User: What is the target, and where does the binder sit on it?

Reply: It is a nitroreductase from a Bacteroidales bacterium, and a 67-residue minibinder lies across a patch of its helices, loops and strands. The structures and binding effects here are all computed estimates that only experiments could confirm.

User: Here is the target sequence: MIIEAINKRKSWLAFSERNIEPEKLEAIFEAARLAPSSMNIQPWRFVYANHNEPEFQLILDTLAEGNKRWARDAATLVLSIAQTEYMHNDKLYKNAYAWHDTGMANILLMVQAAELGIESHPMGGFDHLKASQNFNLPKEYESVLTIALGYRGDENSLPEDSLKRQNAPRKRKPIEEVAFKRSIK

And here is the starting binder: MEEVIRKLEELRDEAYENPGLIRNSEFFKAMDALYVELKERIKEDKGPSKERAEDLAEQIEFILMDV

Predicted structure:
């Protein structure tokens, strides 16, 4: 028996342009920032824009063409960023866990959205250089994911191939292939 | 359509052989452009290559658009 929000979270495409309430966005980022991290470094950063804001286009422009077609209707786009360096005693160090820990924050973000009835869609394939340029990211700040957030819209507005992607059964390896009592098989 | 399939298969294999290459802007753009072209060719094609092209498109989608 698992948390219902975890069961519900799937990568949705048919978004309504209905705005996400500011208090719900706050709760979503609050959940993300509570993620654990190596030495509590907290390497995650989020740039986000609602669909009526000019920065929305700056995120949208980085996406693969196949994703732009539906993500333009999302209420909010998020650029998830990992800070790959940290300071300790006035010396700079590489954070080997920056991406790992940012991934933990990303999943908490999406699970909290699901709990609030908000759909999400993470995308790993986007133009990372363009994202860095569009948001003037220093070199140690690396974009990890783009995430579309929104309420469900009309599925019948999707092209047939997009609808097929959205409604494809979620497939995962069997539990015996991922969790082992003794050693990996 | 065969040439587009062949080129995309090469990029797919390169992406798997070089983890992180999809983050390179030129590689990303090349794959995305060929993917768009493949999807357009699929709409027009009724021949024996269509199913193979559709399968390849799905594989490329996992690389370009999903996590």
């Amino acid at each position: 028996m698992i948390i219902e929000a975890i069961n519900k979270r799937k990568s949705w495409l048919a978004f309504s342009e209905r705005n996400i309430e500011p208090e719900k966005l706050e709760a979503i980022f609050e959940a993300a920032r509570l993620a654990p991290s190596s030495m509590n470094i907290q390497p995650w950063r989020f740039v986000y824009a609602n669909h009526n804001e000019p920065e929305f286009q700056l995120i949208l422009d980085t996406l693969a063409e196949g994703n732009k077609r539906w993500a333009r209707d999302a209420a909010t786009l998020v650029l998830s960023i990992a800070q790959t360096e940290y300071m300790h005693n006035d010396k700079l160090y590489k954070n080997a866990y920056a991406w790992h820990d940012t991934g933990m924050a990303n999943i908490l973000l999406m699970v909290q959205a699901a709990e609030l009835g908000i759909e999400s869609h993470p995308m790993g394939g986007f133009d990372h250089l363009k994202a860095s340029q569009n948001f003037n990211l220093p070199k140690e700040y690396e974009s990890v994911l783009t995430i579309a957030l929104g309420y469900r819209g009309d599925e019948n507005s999707l092209p047939e191939d997009s609808l097929k992607r959205q409604n494809a059964p979620r497939k995962r390896k069997p539990i015996e292939e991922v969790a082992f009592k003794r050693s990996i098989k | 359509m065969e040439e587009v399939i062949r080129k995309l298969e090469e990029l797919r294999d390169e992406a798997y052989e070089n983890p992180g290459l999809i983050r390179n802007s030129e590689f990303f753009k090349a794959m995305d452009a060929l993917y768009v072209e493949l999807k357009e060719r699929i709409k027009e094609d009724k021949g024996p290559s269509k199913e193979r092209a559709e399968d390849l498109a799905e594989q490329i989608e996992f690389i370009l658009m999903d996590v």

What touches what?

Reply: Binder R23 reaches target W99, H128 and S143, while binder S25 hydrogen-bonds to target D127. Along the binder's third helix, F28, D32 and V36 cover target A64, E65 and the G125 to D127 loop. The binder's tail, including M65 and V67, lies near target N67, P122 and R165.

User: Can I order K46G/M65F without worrying about losing binding?

Reply: Yes, predicted binding holds steady. Binder position 46 stays off the target. F65 covers target A64, G66, N67 and R165 as methionine does, though the backbone hydrogen bond to N67 goes. The starting design remains the baseline.

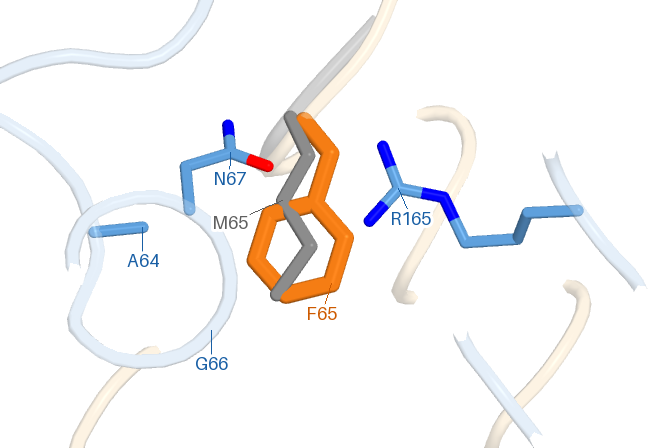
Binder M65F beside target A64, G66, N67 and R165, with the old side chain gray, the new one orange and target residues blue. Throughout, dashed lines are the polar contacts of just the one model drawn; the discussion ignores those that don't recur across predictions.

User: Is F28H/D66S a stronger binder?

Reply: No, it is predicted to be weaker, and its placement is uncertain. Binder F28 normally nestles against target A64, G125, F126 and D127, while binder D66 only grazes the target. A more polar ring may suit that patch less well.

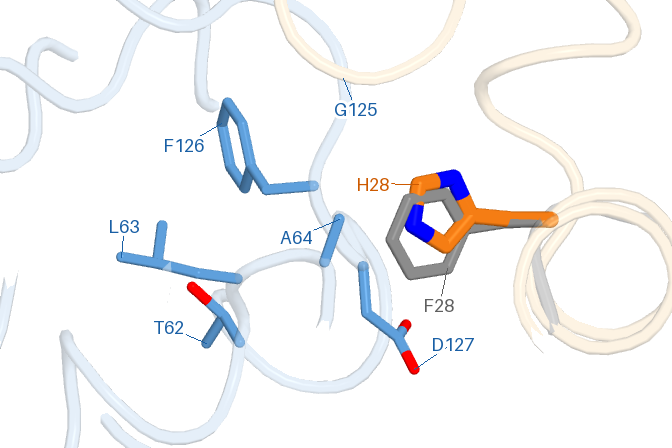
Binder F28H, overlaid on the baseline pose, near target A64, G125, F126 and D127.

User: Does F28L/E61Q gain or lose affinity?

Reply: It loses predicted affinity, with no reliable model of the complex. Leucine keeps binder position 28 hydrophobic but lacks a flat ring, and E61Q removes a charge near target R165. Either could matter.

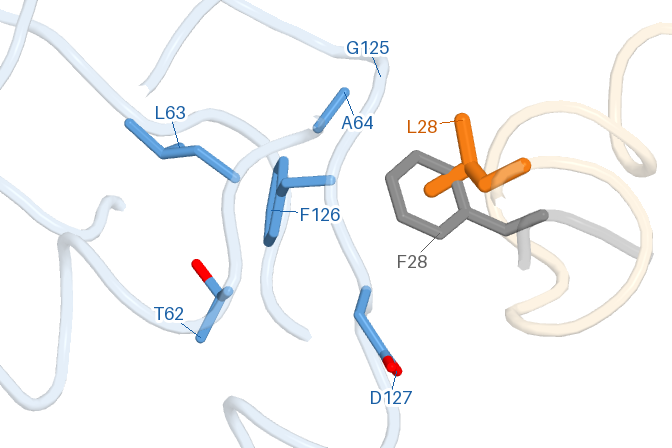
Binder F28L near target A64, G125, F126 and D127.

User: Does E61W/M65Y strengthen the hold on the target?

Reply: No, modelled binding gets weaker. Binder E61 skims target R165, and binder M65 rests against it. Bulky rings at both positions might crowd that area, but the placement is too uncertain to tell.

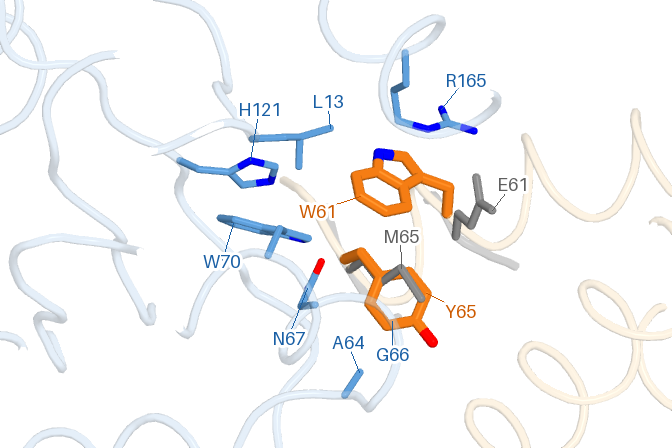
Binder E61W/M65Y near target N67, W70, H121 and R165.

User: Good or bad for binding: D32L/E61L?

Reply: Bad, by prediction, with no dependable pose. Binder D32 sits near the like charge of target E65 but also hydrogen-bonds to its backbone, which leucine's side chain cannot do. That loss may outweigh any relief of repulsion, though the binder also loses its charge at 61.

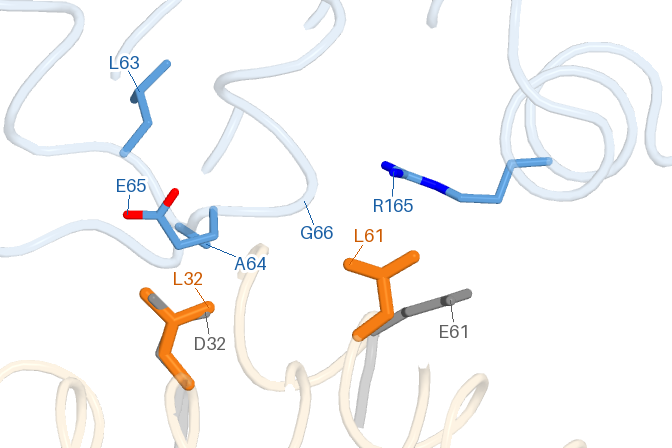
Binder D32L/E61L, overlaid on the baseline pose, near target A64, E65 and R165.

User: I only have budget for variants that improve binding. Does V36T/D66T qualify?

Reply: It doesn't; predicted binding is flat, and the geometry is doubtful. Binder V36 leans on target E65, and threonine's similar shape may serve equally well. Binder D66 has little contact to lose.

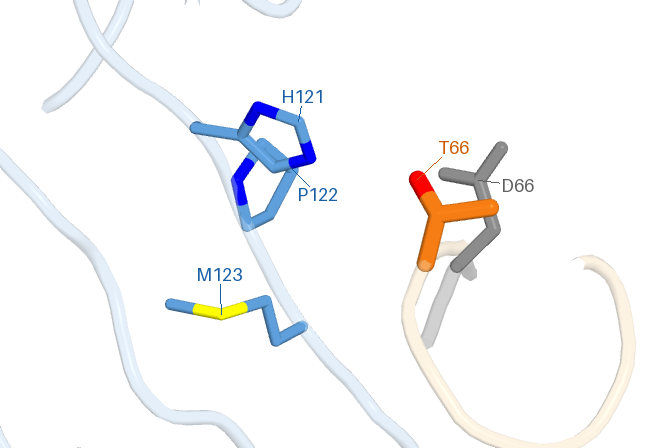
Binder D66T near target H121, P122 and M123.

User: Is F28N/K39N safe to order?

Reply: No, binding is expected to drop, and the binder has no clear placement. The mutations remove both the ring against target F126 and the lysine that forms a salt bridge with target D161, so their effects can't be separated.

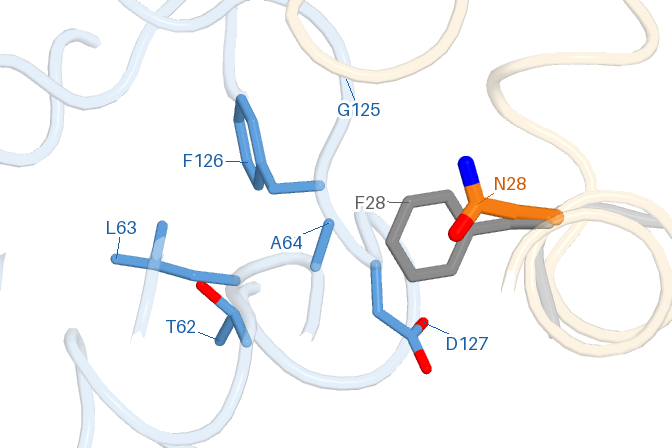
Binder F28N, overlaid on the baseline pose, near target A64, G125, F126 and D127.

User: Does R23M/D32I bind more strongly?

Reply: No, it is modelled as weaker, without a trustworthy pose. Binder R23 hydrogen-bonds to target H128 and the S143 backbone, as binder D32 does to the target E65 backbone. Hydrophobic replacements probably forfeit those bonds.

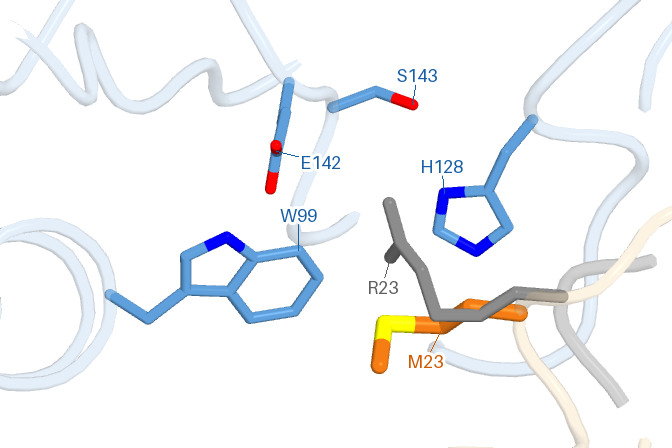
Binder R23M near target W99, H128, E142 and S143.

User: Is affinity gained or lost with E14K/M65F?

Reply: Neither, in the prediction, though the pose is uncertain. Binder E14 has no lasting target contact, and the result agrees with the earlier design in which phenylalanine stands in for binder M65.

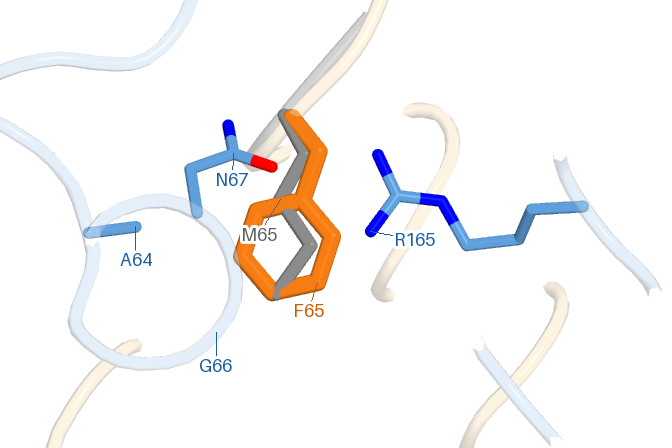
Binder M65F near target A64, G66, N67 and R165.

User: Does E40R/D66E tighten the binder's grip?

Reply: No, computed binding stays roughly where it is. Binder position 40 remains off the target. The longer E66 gains a hydrogen bond to target H121 and a salt bridge with target R165, so the contacts don't explain the flat result.

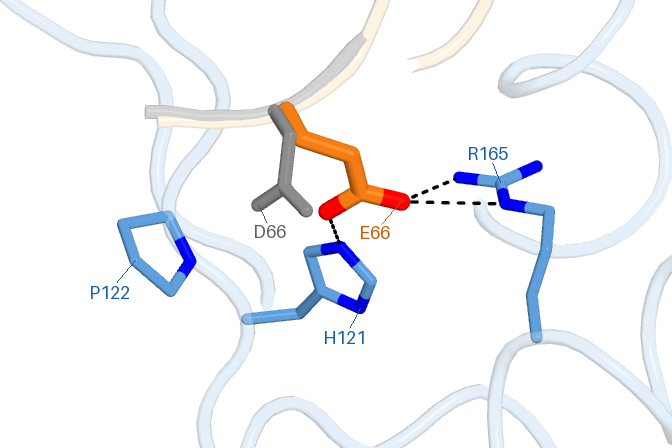
Binder D66E near target H121, P122 and R165.

User: Is F62D/L64N good or bad for binding?

Reply: Good, with a large predicted gain, and it becomes the baseline. Binder F62 has no stable contact, whereas D62 forms a salt bridge with target R165. Binder L64 only brushes the target, whereas N64 settles against target A64 and G125, its backbone hydrogen-bonding to target N67 and G125.

The pose also shifts. Binder Y35 meets target E65 and G66, binder M65 moves onto target W70, and binder K39 loses its bridge to target D161. Charge pairing and a better-seated backbone plausibly help, but neither mutation can take the credit alone.

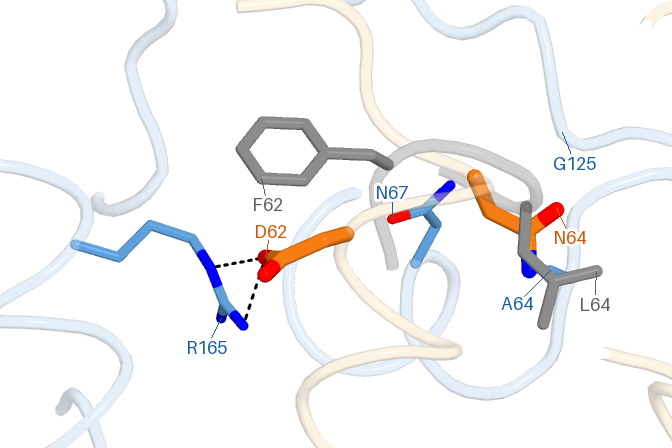
Binder F62D/L64N near target A64, N67, G125 and R165.

User: Does F28H/V67Y earn a place in my budget?

Reply: It doesn't; predicted binding falls below the new baseline. Binder H28 loses contact with target G125. Binder Y67 adds packing against target P122, M123 and L145, but binder D66 loses its backbone bonds to target S11 and P122. The large terminal ring may disturb the tail.

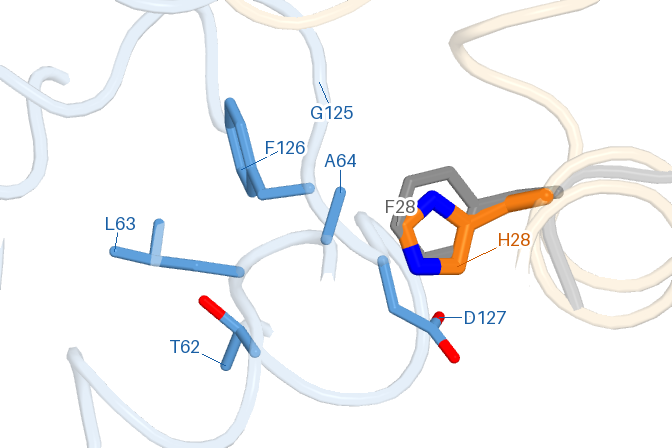
Binder F28H near target A64, G125, F126 and D127.

User: Can I order R23F/D62E without losing binding?

Reply: No, binding likely drops, according to the model. Binder E62 keeps the salt bridge with target R165. Binder F23 still touches target H128 but gives up arginine's hydrogen bonds and its contact with target W99, which may contribute.

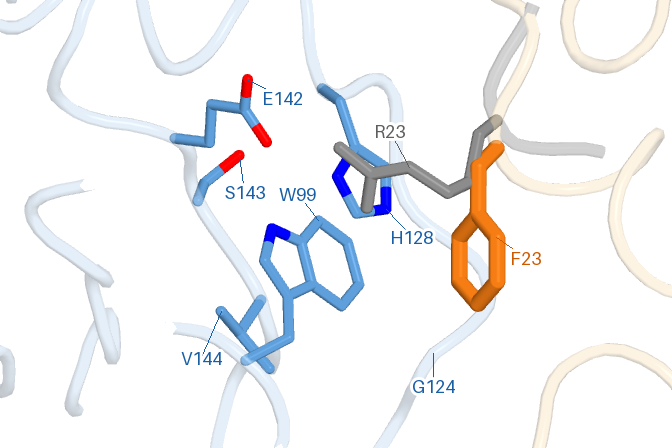
Binder R23F near target W99, H128, E142 and S143.

User: Is R23G/D66Q a stronger binder?

Reply: No, it is predicted to bind about as well. Binder G23 trades arginine's contacts for a backbone hydrogen bond with target H128. Binder Q66 keeps the backbone bonds to target S11 and P122 but loses contact with M123 and G124. Arginine therefore seems replaceable, at least in this pairing.

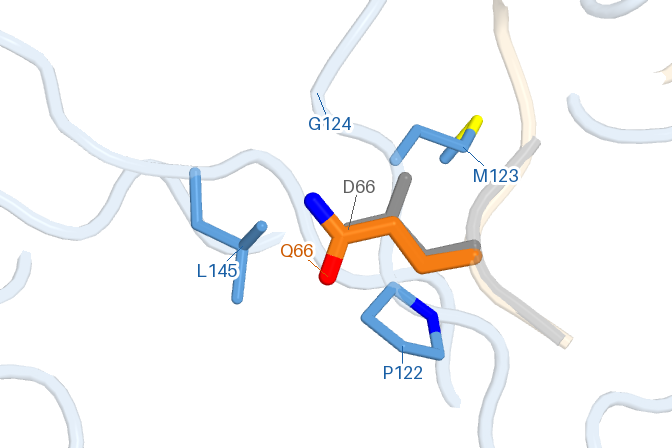
Binder D66Q near target P122, M123, G124 and L145.

User: Which way does affinity go with Y35L/N64F?

Reply: Predicted affinity falls. Binder L35 no longer reaches target E65 and G66. Binder F64 still lies against target A64 and G125 but loses the backbone bond to G125. Binder K39 regains its bridge to target D161, apparently without making up the difference.

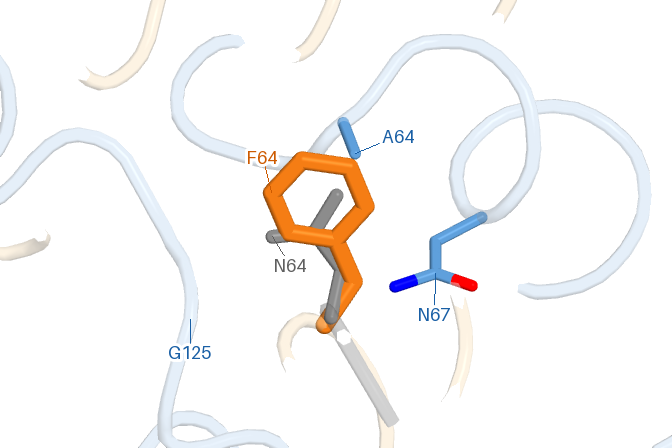
Binder N64F near target A64, N67 and G125.

User: Does E61P/V67P strengthen binding?

Reply: No, modelled binding weakens. In this baseline, binder E61 forms salt bridges with target R69 and R165, which proline cannot make, and proline may also strain the helix. Binder P67 only grazes target S11, where valine packs.

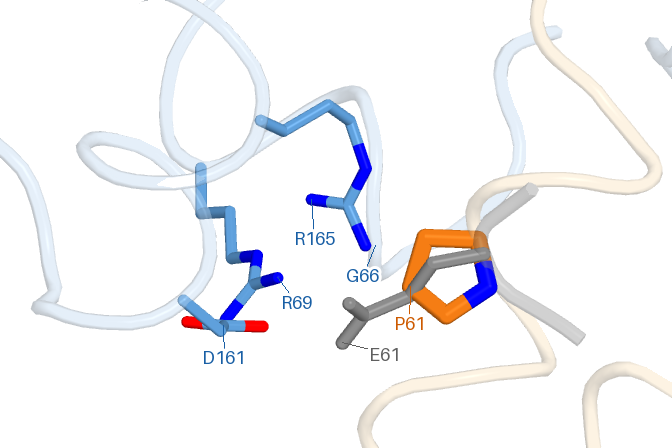
Binder E61P near target G66, R69, D161 and R165.

User: Good or bad: E58D/D66V?

Reply: Good; predicted binding improves, and this becomes the baseline. Binder D58, like the glutamate, sits near the like charge of target D161. Binder V66 keeps the backbone bonds to target S11 and P122 and the packing on P122 and M123, losing the hydrogen bond to G124. An uncharged, hydrophobic side chain may suit that surface, but the contacts don't settle which mutation helps.

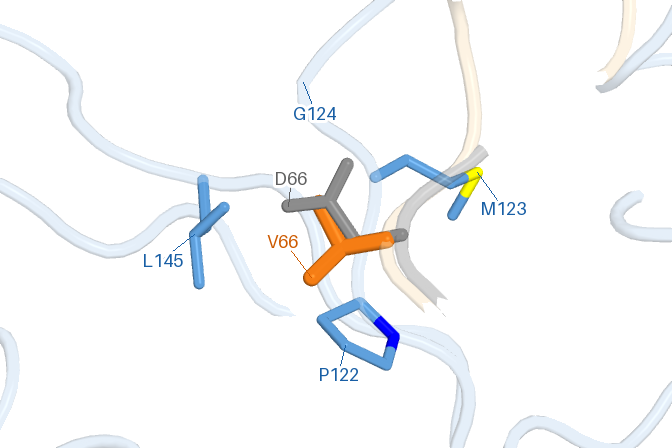
Binder D66V near target P122, M123, G124 and L145.

User: Does R23K/M65H qualify for the budget?

Reply: It doesn't; computed binding goes down. Binder K23 keeps the packing on target W99 and H128 but loses arginine's hydrogen bonds. Binder H65 keeps methionine's contacts and adds hydrogen bonds to target N67 and H121, which may not repay the cost of enclosing a polar ring. Binder Y35 also loses contact with target E65.

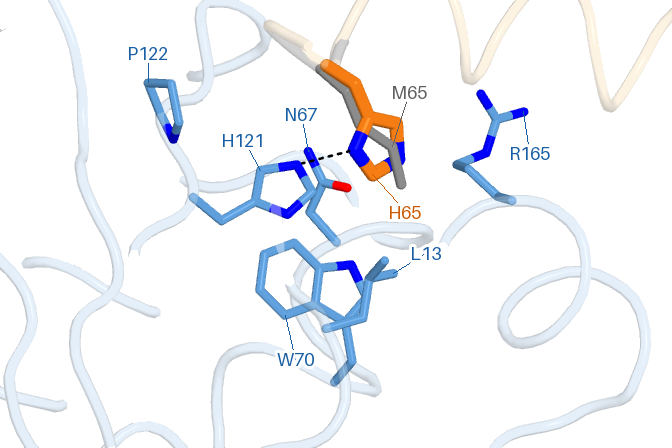
Binder M65H near target N67, W70, H121 and R165.

User: Which design is best overall?

Reply: The one carrying E58D/F62D/L64N/D66V, which has a confidently modelled interface and is predicted to bind far better than the start.

Its sequence is: MEEVIRKLEELRDEAYENPGLIRNSEFFKAMDALYVELKERIKEDKGPSKERAEDLADQIEDINMVV

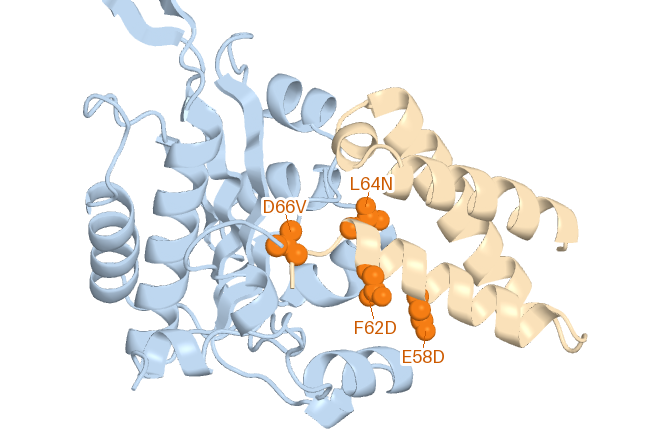
The final complex, with the target pale blue, the binder pale orange and side chains that differ from the start as orange spheres.

User: So what does this target want from a binder?

Reply: The predictions favor acidic side chains at binder 61 and 62, facing target R165, and asparagine at binder 64, whose backbone bonds to target N67 and G125. In the tail, they favor methionine at 65 against target W70, valine at 66 against target P122 and M123, and valine at 67 beside target S11.

Elsewhere on the binder, they favor F28 against the target's G125 to D127 loop, with D32 and Y35 at target E65. Arginine suits binder 23 beside target H128, although one glycine design holds level.

They argue against replacing binder F28, D32 or E61, a bulky ring at binder 64 or 67, and proline near the end of the chain. Extra polar contacts alone don't guarantee a gain. Since every mutation comes paired with another, each single-position preference remains an inference.